# A helical minibinder against a fungal ubiquitin-like domain

The target, a ubiquitin-like domain-containing protein from *Sphaerosporella brunnea*: MGKNQRSTPPDGADIVVVITAHGLIDPMTIRVPAGETLQWLCYLLAHEFGIVSDHIVFIDEEGNSLPPMNHRVANLCYHGLQYQQFPRGWGYRFEAVIDE

The starting design, an 81-residue minibinder: SKEEPLARIQEALDVLAELSEVGKDSPIVQRIVEKLTRVLEKEEQAVKEDPNVDLEFVKNVARVLKKYAKRLVREVKAALQ

Predicted starting complex, target first:
């Protein structure tokens, strides 16, 4: 079974995201419930940092902005991100720019 | 209209140029400037060429990157003192 070679998430799977804040913090690992969007993730991060959610921009490792906030996190593989295995589960790595 | 988003992008690019100058001897700063400049240049191209671009999203990207770059300018200047 090729568990290290998945290209897309299984239907209904929770998604692990590994997020690096630009210029600062150790990566954060977050489990995103199946079906949730970048907007949900943005609100969760804003709550963690105590800031308004429109103070966060996600970018990929190639310098592209991630798709609009209503897109599901599970679908990031269709927007240039690699679905990959991390210690806490399968998902994506990308970066956040936070203006405070 | 396209005028406001393009102006917001240019403002952010101007701050990144300042960041590049104050951090001219830092490879880490130069890498940050290069990456964020590329983000903004791609958004600028989208505003000019993609009729379906979300202009409010573009303005938000520019605003956040501008403020982040301004903070880095202050931090780099402080570290040089």

Binder helices 2 and 3 lie across target strands bearing Val57, Ile59, Glu95 and Val97. The surrounding target loops supply His22, Asp54, Asp99 and the stretch from Asp60 to Pro68. All structures and binding effects here are computed, not measured, and may be mistaken. Mutations are always in the binder, and each trial is made on and compared with the current lead, initially the starting design.

## The strand face and its borders

Tyr68Ile alters a helix 3 residue that rests against target His22 and Val97 and hydrogen-bonds to the His22 backbone. The variant is a far poorer predicted binder, with no reliable bound structure. Isoleucine probably lacks the reach to span both partners, and it has no hydroxyl to offer.

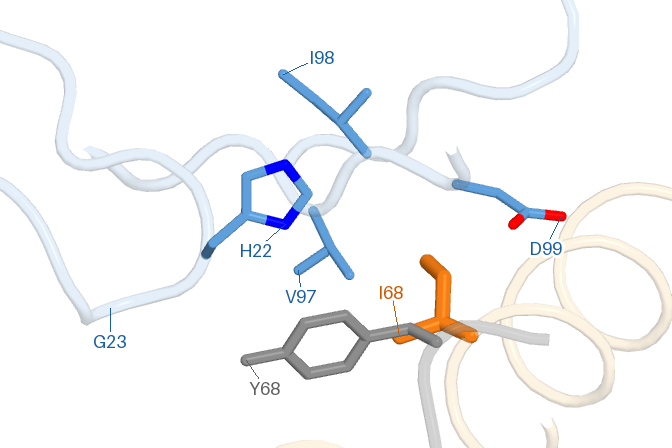
Tyr68Ile near target His22 and Val97, with the old side chain gray, the new one orange and target residues blue. The close-ups each come from a single predicted structure, whose polar contacts are dashed; the text counts only contacts that most of the models share.

Lys35Ala shortens a helix 2 side chain that lies along target Ile59 and Glu61 and forms a salt bridge with Glu95. The predicted effect is strongly negative, and the binder's placement becomes uncertain. Lysine plausibly serves twice here, covering nonpolar surface with its stem and pairing with an acid at its tip.

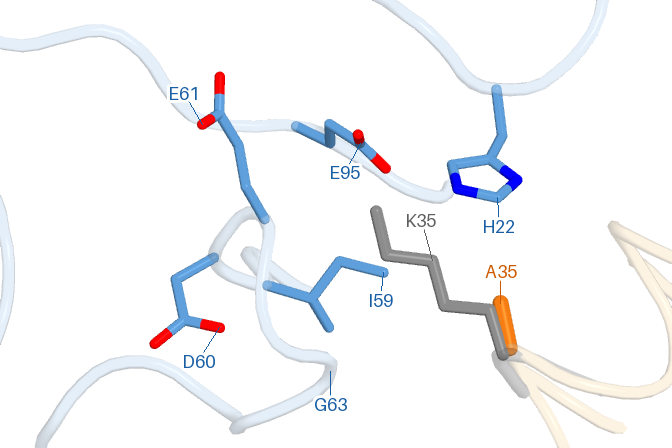
Lys35Ala, overlaid on the lead's pose, with target Ile59, Glu61 and Glu95.

Glu43Gln swaps acid for amide at a helix 2 position hydrogen-bonded to target Ser65. It underperforms in silico and yields no dependable pose. Since the shapes are so similar, the charged group may be the better partner for the serine.

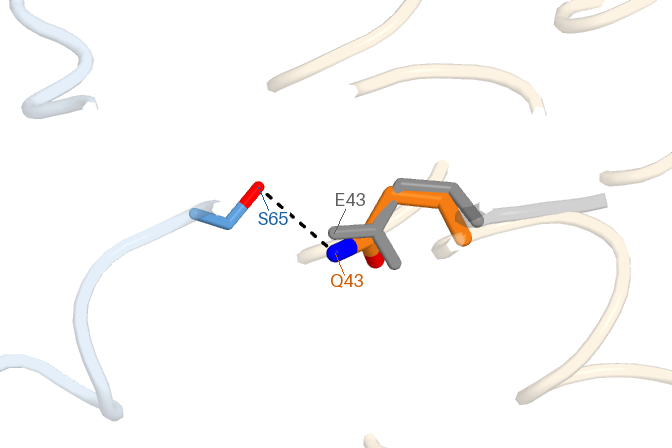
Glu43Gln beside target Ser65.

Val64His changes a helix 3 residue nestled among target His55, Val57, Val97 and Asp99. It is predicted to be highly deleterious, and the complex is no longer modelled with confidence. A larger, polar ring probably fits badly between the target's valines.

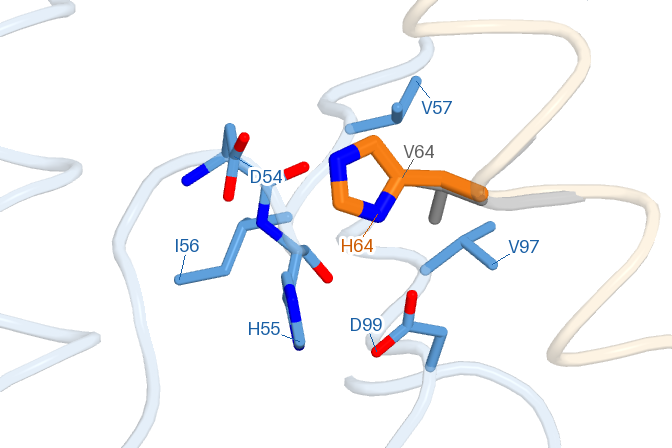
Val64His, overlaid on the lead's pose, among target His55, Val57, Val97 and Asp99.

Next along helix 3, Leu65Ile rearranges a side chain that touches target Val57 and Val97. The result is a poorer predicted binder with an unsettled pose. Branching closer to the backbone may spoil the fit or weaken the helix, even though hydrophobicity is preserved.

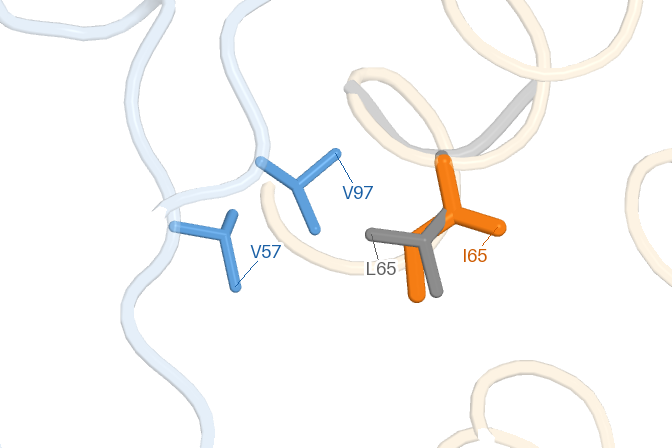
Leu65Ile facing target Val57 and Val97.

## The loop rim and the groove between helices

Lys42Asn/Lys67Arg changes both helices: Lys42 hydrogen-bonds to target Asn64, while Lys67 leans on target Asp99. The pair outperforms the starting design in silico and becomes the current lead. Asn42 keeps the Asn64 bond and adds one to the target Gly63 backbone, and Arg67 adds a salt bridge to its Asp99 contact. Either could account for the gain, as this trial does not separate them.

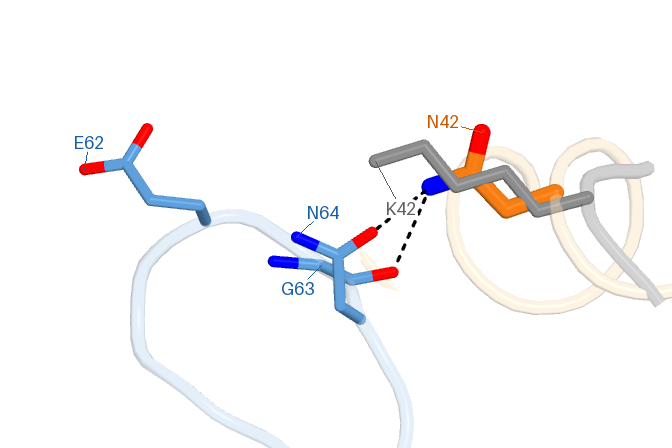
Lys42Asn beside target Glu62, Gly63 and Asn64.

Leu36Val trims a helix 2 residue that only grazes target His22, Ile59 and Val97. The predicted effect is sharply negative, leaving no trustworthy pose. Such light contacts hardly explain it, but a smaller side chain may leave a void between the helices and the target.

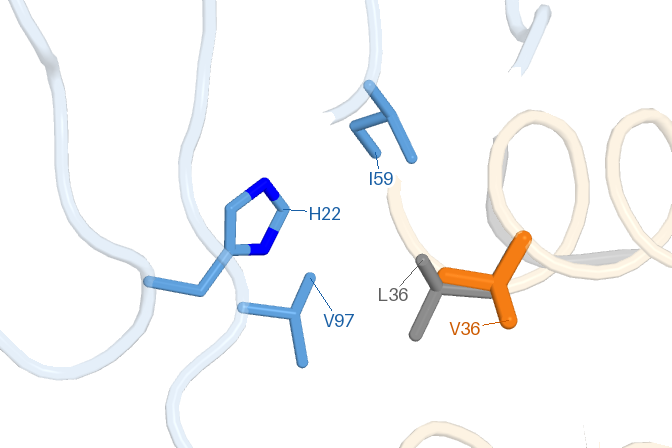
Leu36Val near target His22, Ile59 and Val97.

Glu43Trp puts a large ring in place of the glutamate bonded to target Ser65. This is predicted to be deleterious. Tryptophan still hydrogen-bonds to Ser65 and also lies against it, while binder Phe57 exchanges its Ser65 contact for target Pro68. The lost charge or the shift at Phe57 may outweigh the added surface.

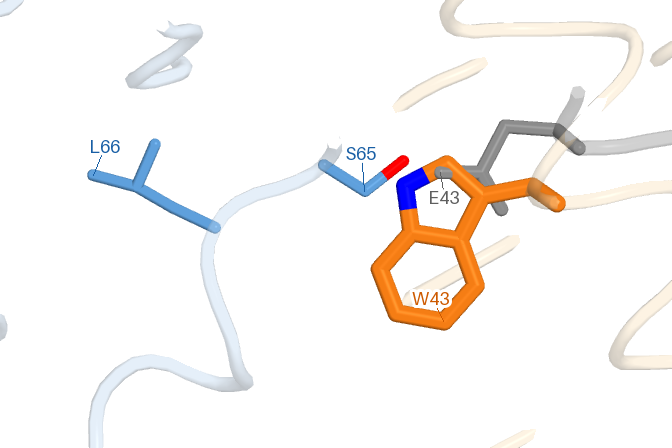
Trp at position 43, from Glu43Trp, beside target Ser65 and Leu66.

Asn60Glu introduces an acid where helix 3 hydrogen-bonds to the backbone of target Asp54. The variant underperforms badly in silico and cannot be placed with confidence. Glutamate cannot donate a hydrogen bond to a backbone carbonyl, and the nearby aspartate probably repels it.

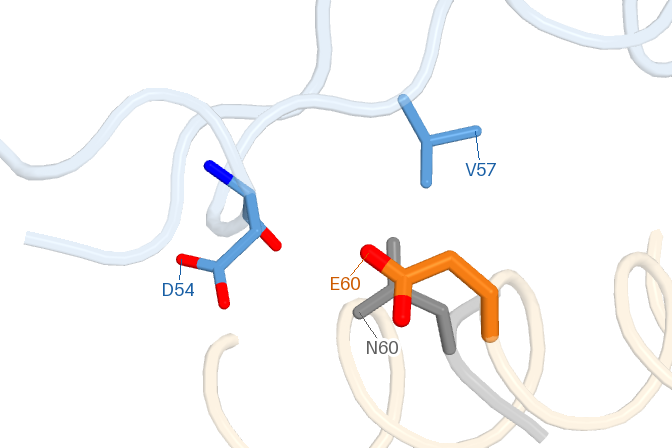
Asn60Glu near target Asp54 and Val57.

Val39Tyr enlarges a helix 2 residue seated against target Ile59 and Gly63. It is a much poorer predicted binder, without a credible bound arrangement. The helix seems to approach the target too closely here to admit an aromatic ring.

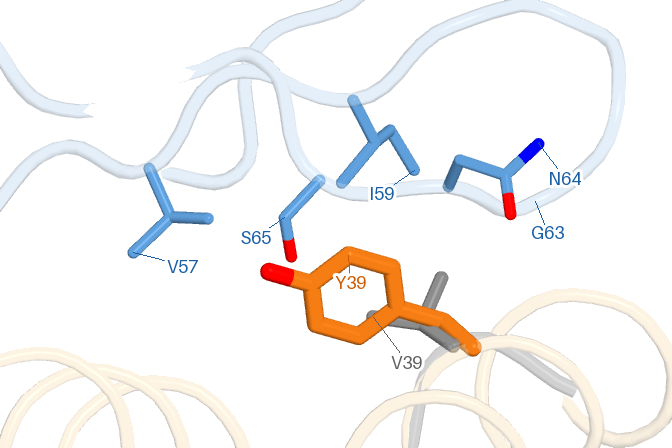
Val39Tyr, overlaid on the lead's pose, with target Val57, Ile59 and Gly63.

## Helix 3 and the polar edges

Lys66Arg alters a helix 3 residue with no persistent target contact. It is predicted to be beneficial and joins the current lead. Arg66 makes no lasting contact either, but binder Arg63 regains a salt bridge to target Asp54 seen in the starting design. Any benefit is presumably indirect, perhaps through a steadier helix.

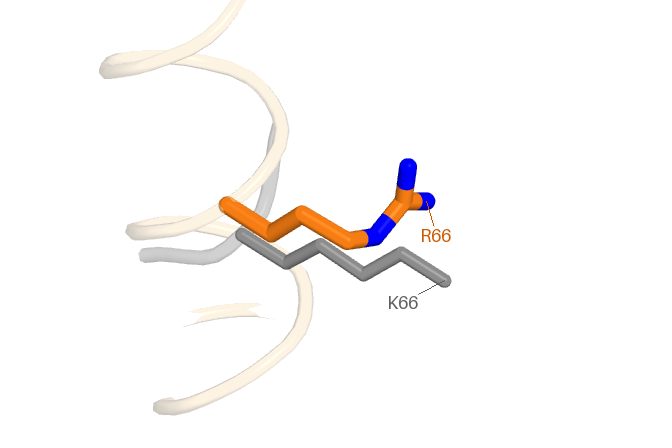
Lys66Arg, with no target residue near enough to be drawn.

Tyr68Ala removes the ring that covers target His22 and Val97 in the current lead. The predicted effect is negative. Alanine merely brushes target Val97 and Ile98, and the bridge from binder Arg63 to target Asp54 disappears. As with isoleucine, the missing aromatic surface is the likely cause.

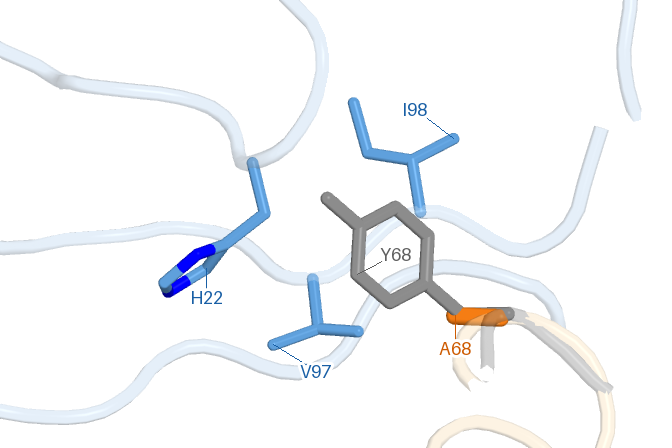
Tyr68Ala with target His22, Val97 and Ile98.

Asn42Thr replaces the amide that hydrogen-bonds to target Asn64 and the Gly63 backbone. This variant is a poorer predicted binder. Threonine makes neither bond and only skims Asn64, suggesting that its hydroxyl falls short of the loop.

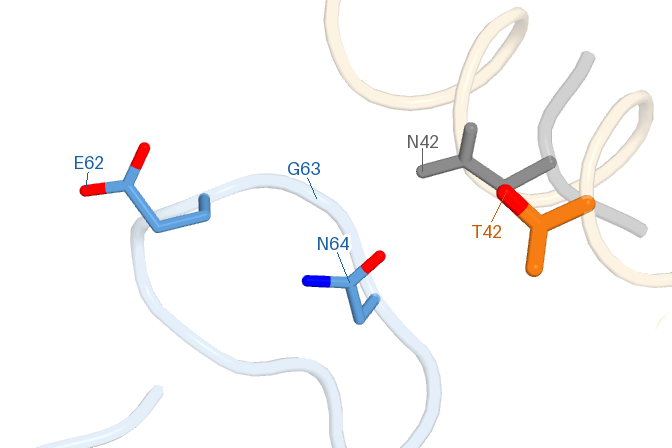
Asn42Thr beside target Gly63 and Asn64.

Glu43Met/Arg67Gly replaces both the glutamate bonded to target Ser65 and the arginine paired with target Asp99. The combination is predicted to be neutral, and the current lead is retained. Met43 has no consistent contact, and Gly67 scarcely reaches Asp99. Binder Asn60 also loses its bond to the target Asp54 backbone, and binder Arg63 its bridge to Asp99. The contacts do not explain this tolerance, which cautions against treating either replaced residue as essential.

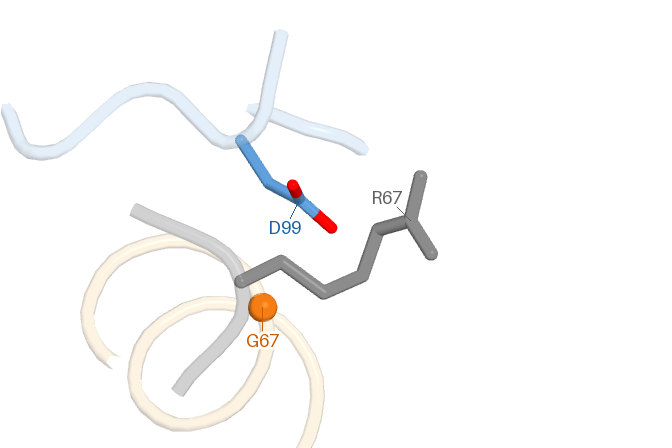
Arg67Gly beside target Asp99.

Arg38Asp reverses the charge of a helix 2 residue that now rests on target Gly63. It underperforms in silico. Aspartate keeps only a faint contact with Gly63, and its charge is probably unwelcome near target Glu61 and Glu62.

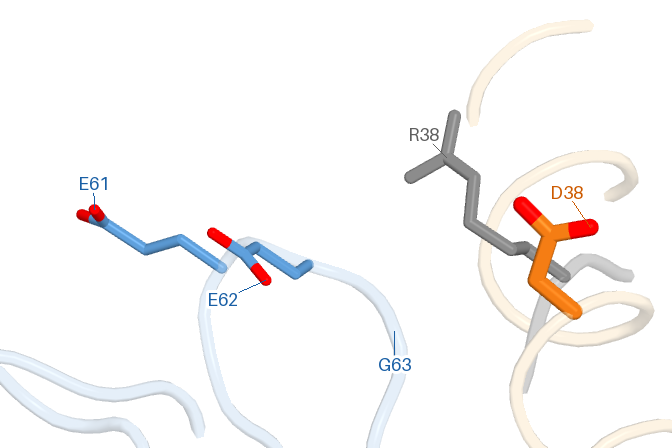
Arg38Asp near target Glu61, Glu62 and Gly63.

Asn60Gln lengthens the amide bonded to the target Asp54 backbone. The variant is a better predicted binder and becomes the current lead. Glutamine keeps that bond, lies against Asp54 and reaches the target Ile56 backbone, although binder Arg63 loses its bridge to Asp99. Glutamate has the same length, so the extra reach apparently helps only with a neutral group that can donate hydrogen bonds.

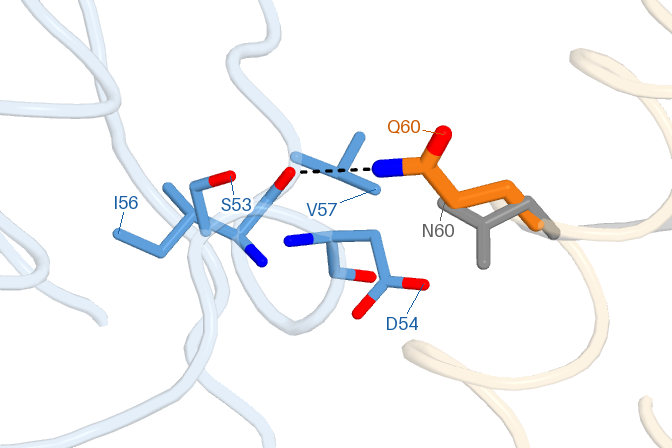
Asn60Gln with target Asp54, Ile56 and Val57.

## Around target His22

Leu36Trp enlarges the helix 2 residue that lightly touches target His22, Ile59 and Val97. The predicted effect is positive, and the mutation enters the current lead. Tryptophan settles against Val97 and hydrogen-bonds to target Glu95. Binder Ile32 now meets target His22, binder Lys35 bonds to the target Asp60 backbone, and binder Tyr68 reaches target Ile98, while binder Val64 loses touch with Asp99. Together with the valine result, this suggests a space that rewards filling.

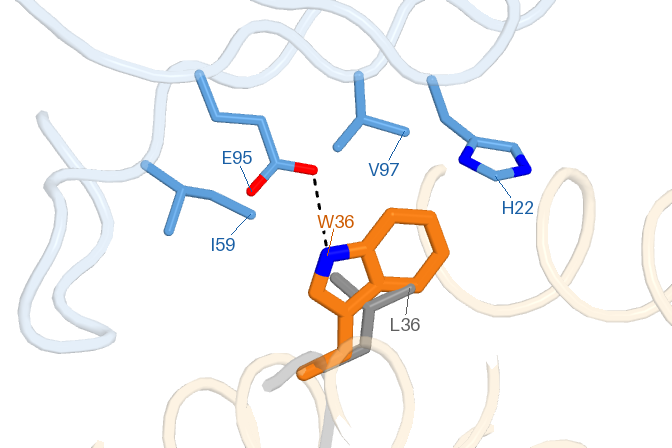
Leu36Trp among target His22, Ile59, Glu95 and Val97.

Leu72Gln makes a helix 3 residue polar where it has only marginal contact with target His22. It is predicted to be severely deleterious, with no well-defined complex. That slight contact cannot readily explain the loss; the leucine may instead support the binder's own core.

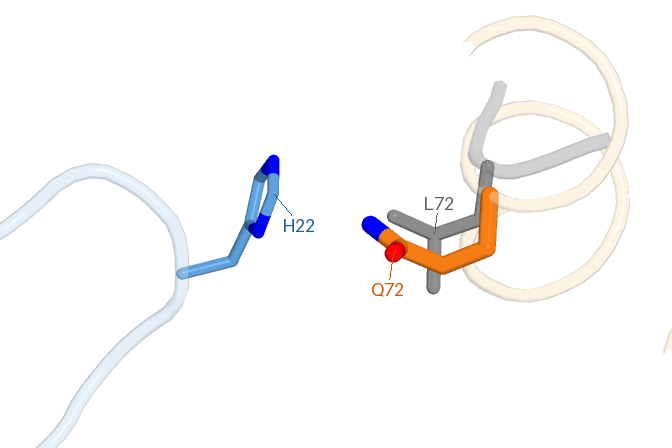
Leu72Gln near target His22.

## The assembled interface

The best design carries Leu36Trp/Lys42Asn/Asn60Gln/Lys66Arg/Lys67Arg. It is a far better predicted binder than the starting design, and its interface is modelled with confidence.

Its sequence: SKEEPLARIQEALDVLAELSEVGKDSPIVQRIVEKWTRVLENEEQAVKEDPNVDLEFVKQVARVLRRYAKRLVREVKAALQ

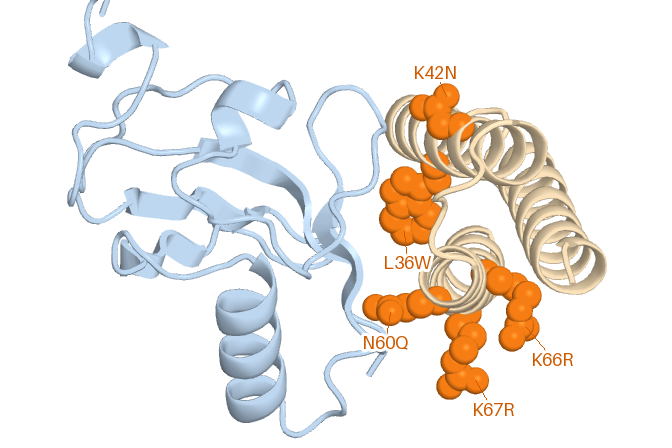
The final complex, with the target pale blue, the binder pale orange and side chains that differ from the start as orange spheres.

The predictions favor a closely fitted nonpolar center over target Val57, Ile59 and Val97. On the binder, this means compact valines at 39 and 64, leucine at 65 and tyrosine at 68, spanning target His22 and Val97. Position 36 favors tryptophan, which adds both bulk and a hydrogen bond to target Glu95.

Around that center, the acidic rim is predicted to prefer positive charges and neutral amides. Binder Lys35 pairs with target Glu95, Asn42 bonds to the Gly63 and Asn64 loop, and Gln60 reaches the Ile56 backbone. Arginine is favored over aspartate at 38 and, apparently indirectly, over lysine at 66. Glu43 is preferred to glutamine or tryptophan, although it and Arg67 can be replaced together at no clear predicted cost.

The modelled outcomes argue against acids at binder positions 38 and 60, bulky rings at 39 and 64, smaller side chains at 35, 36 and 68, and threonine at 42. They also disfavor isoleucine at 65 and polar glutamine at 72, where leucine matters despite hardly meeting the target.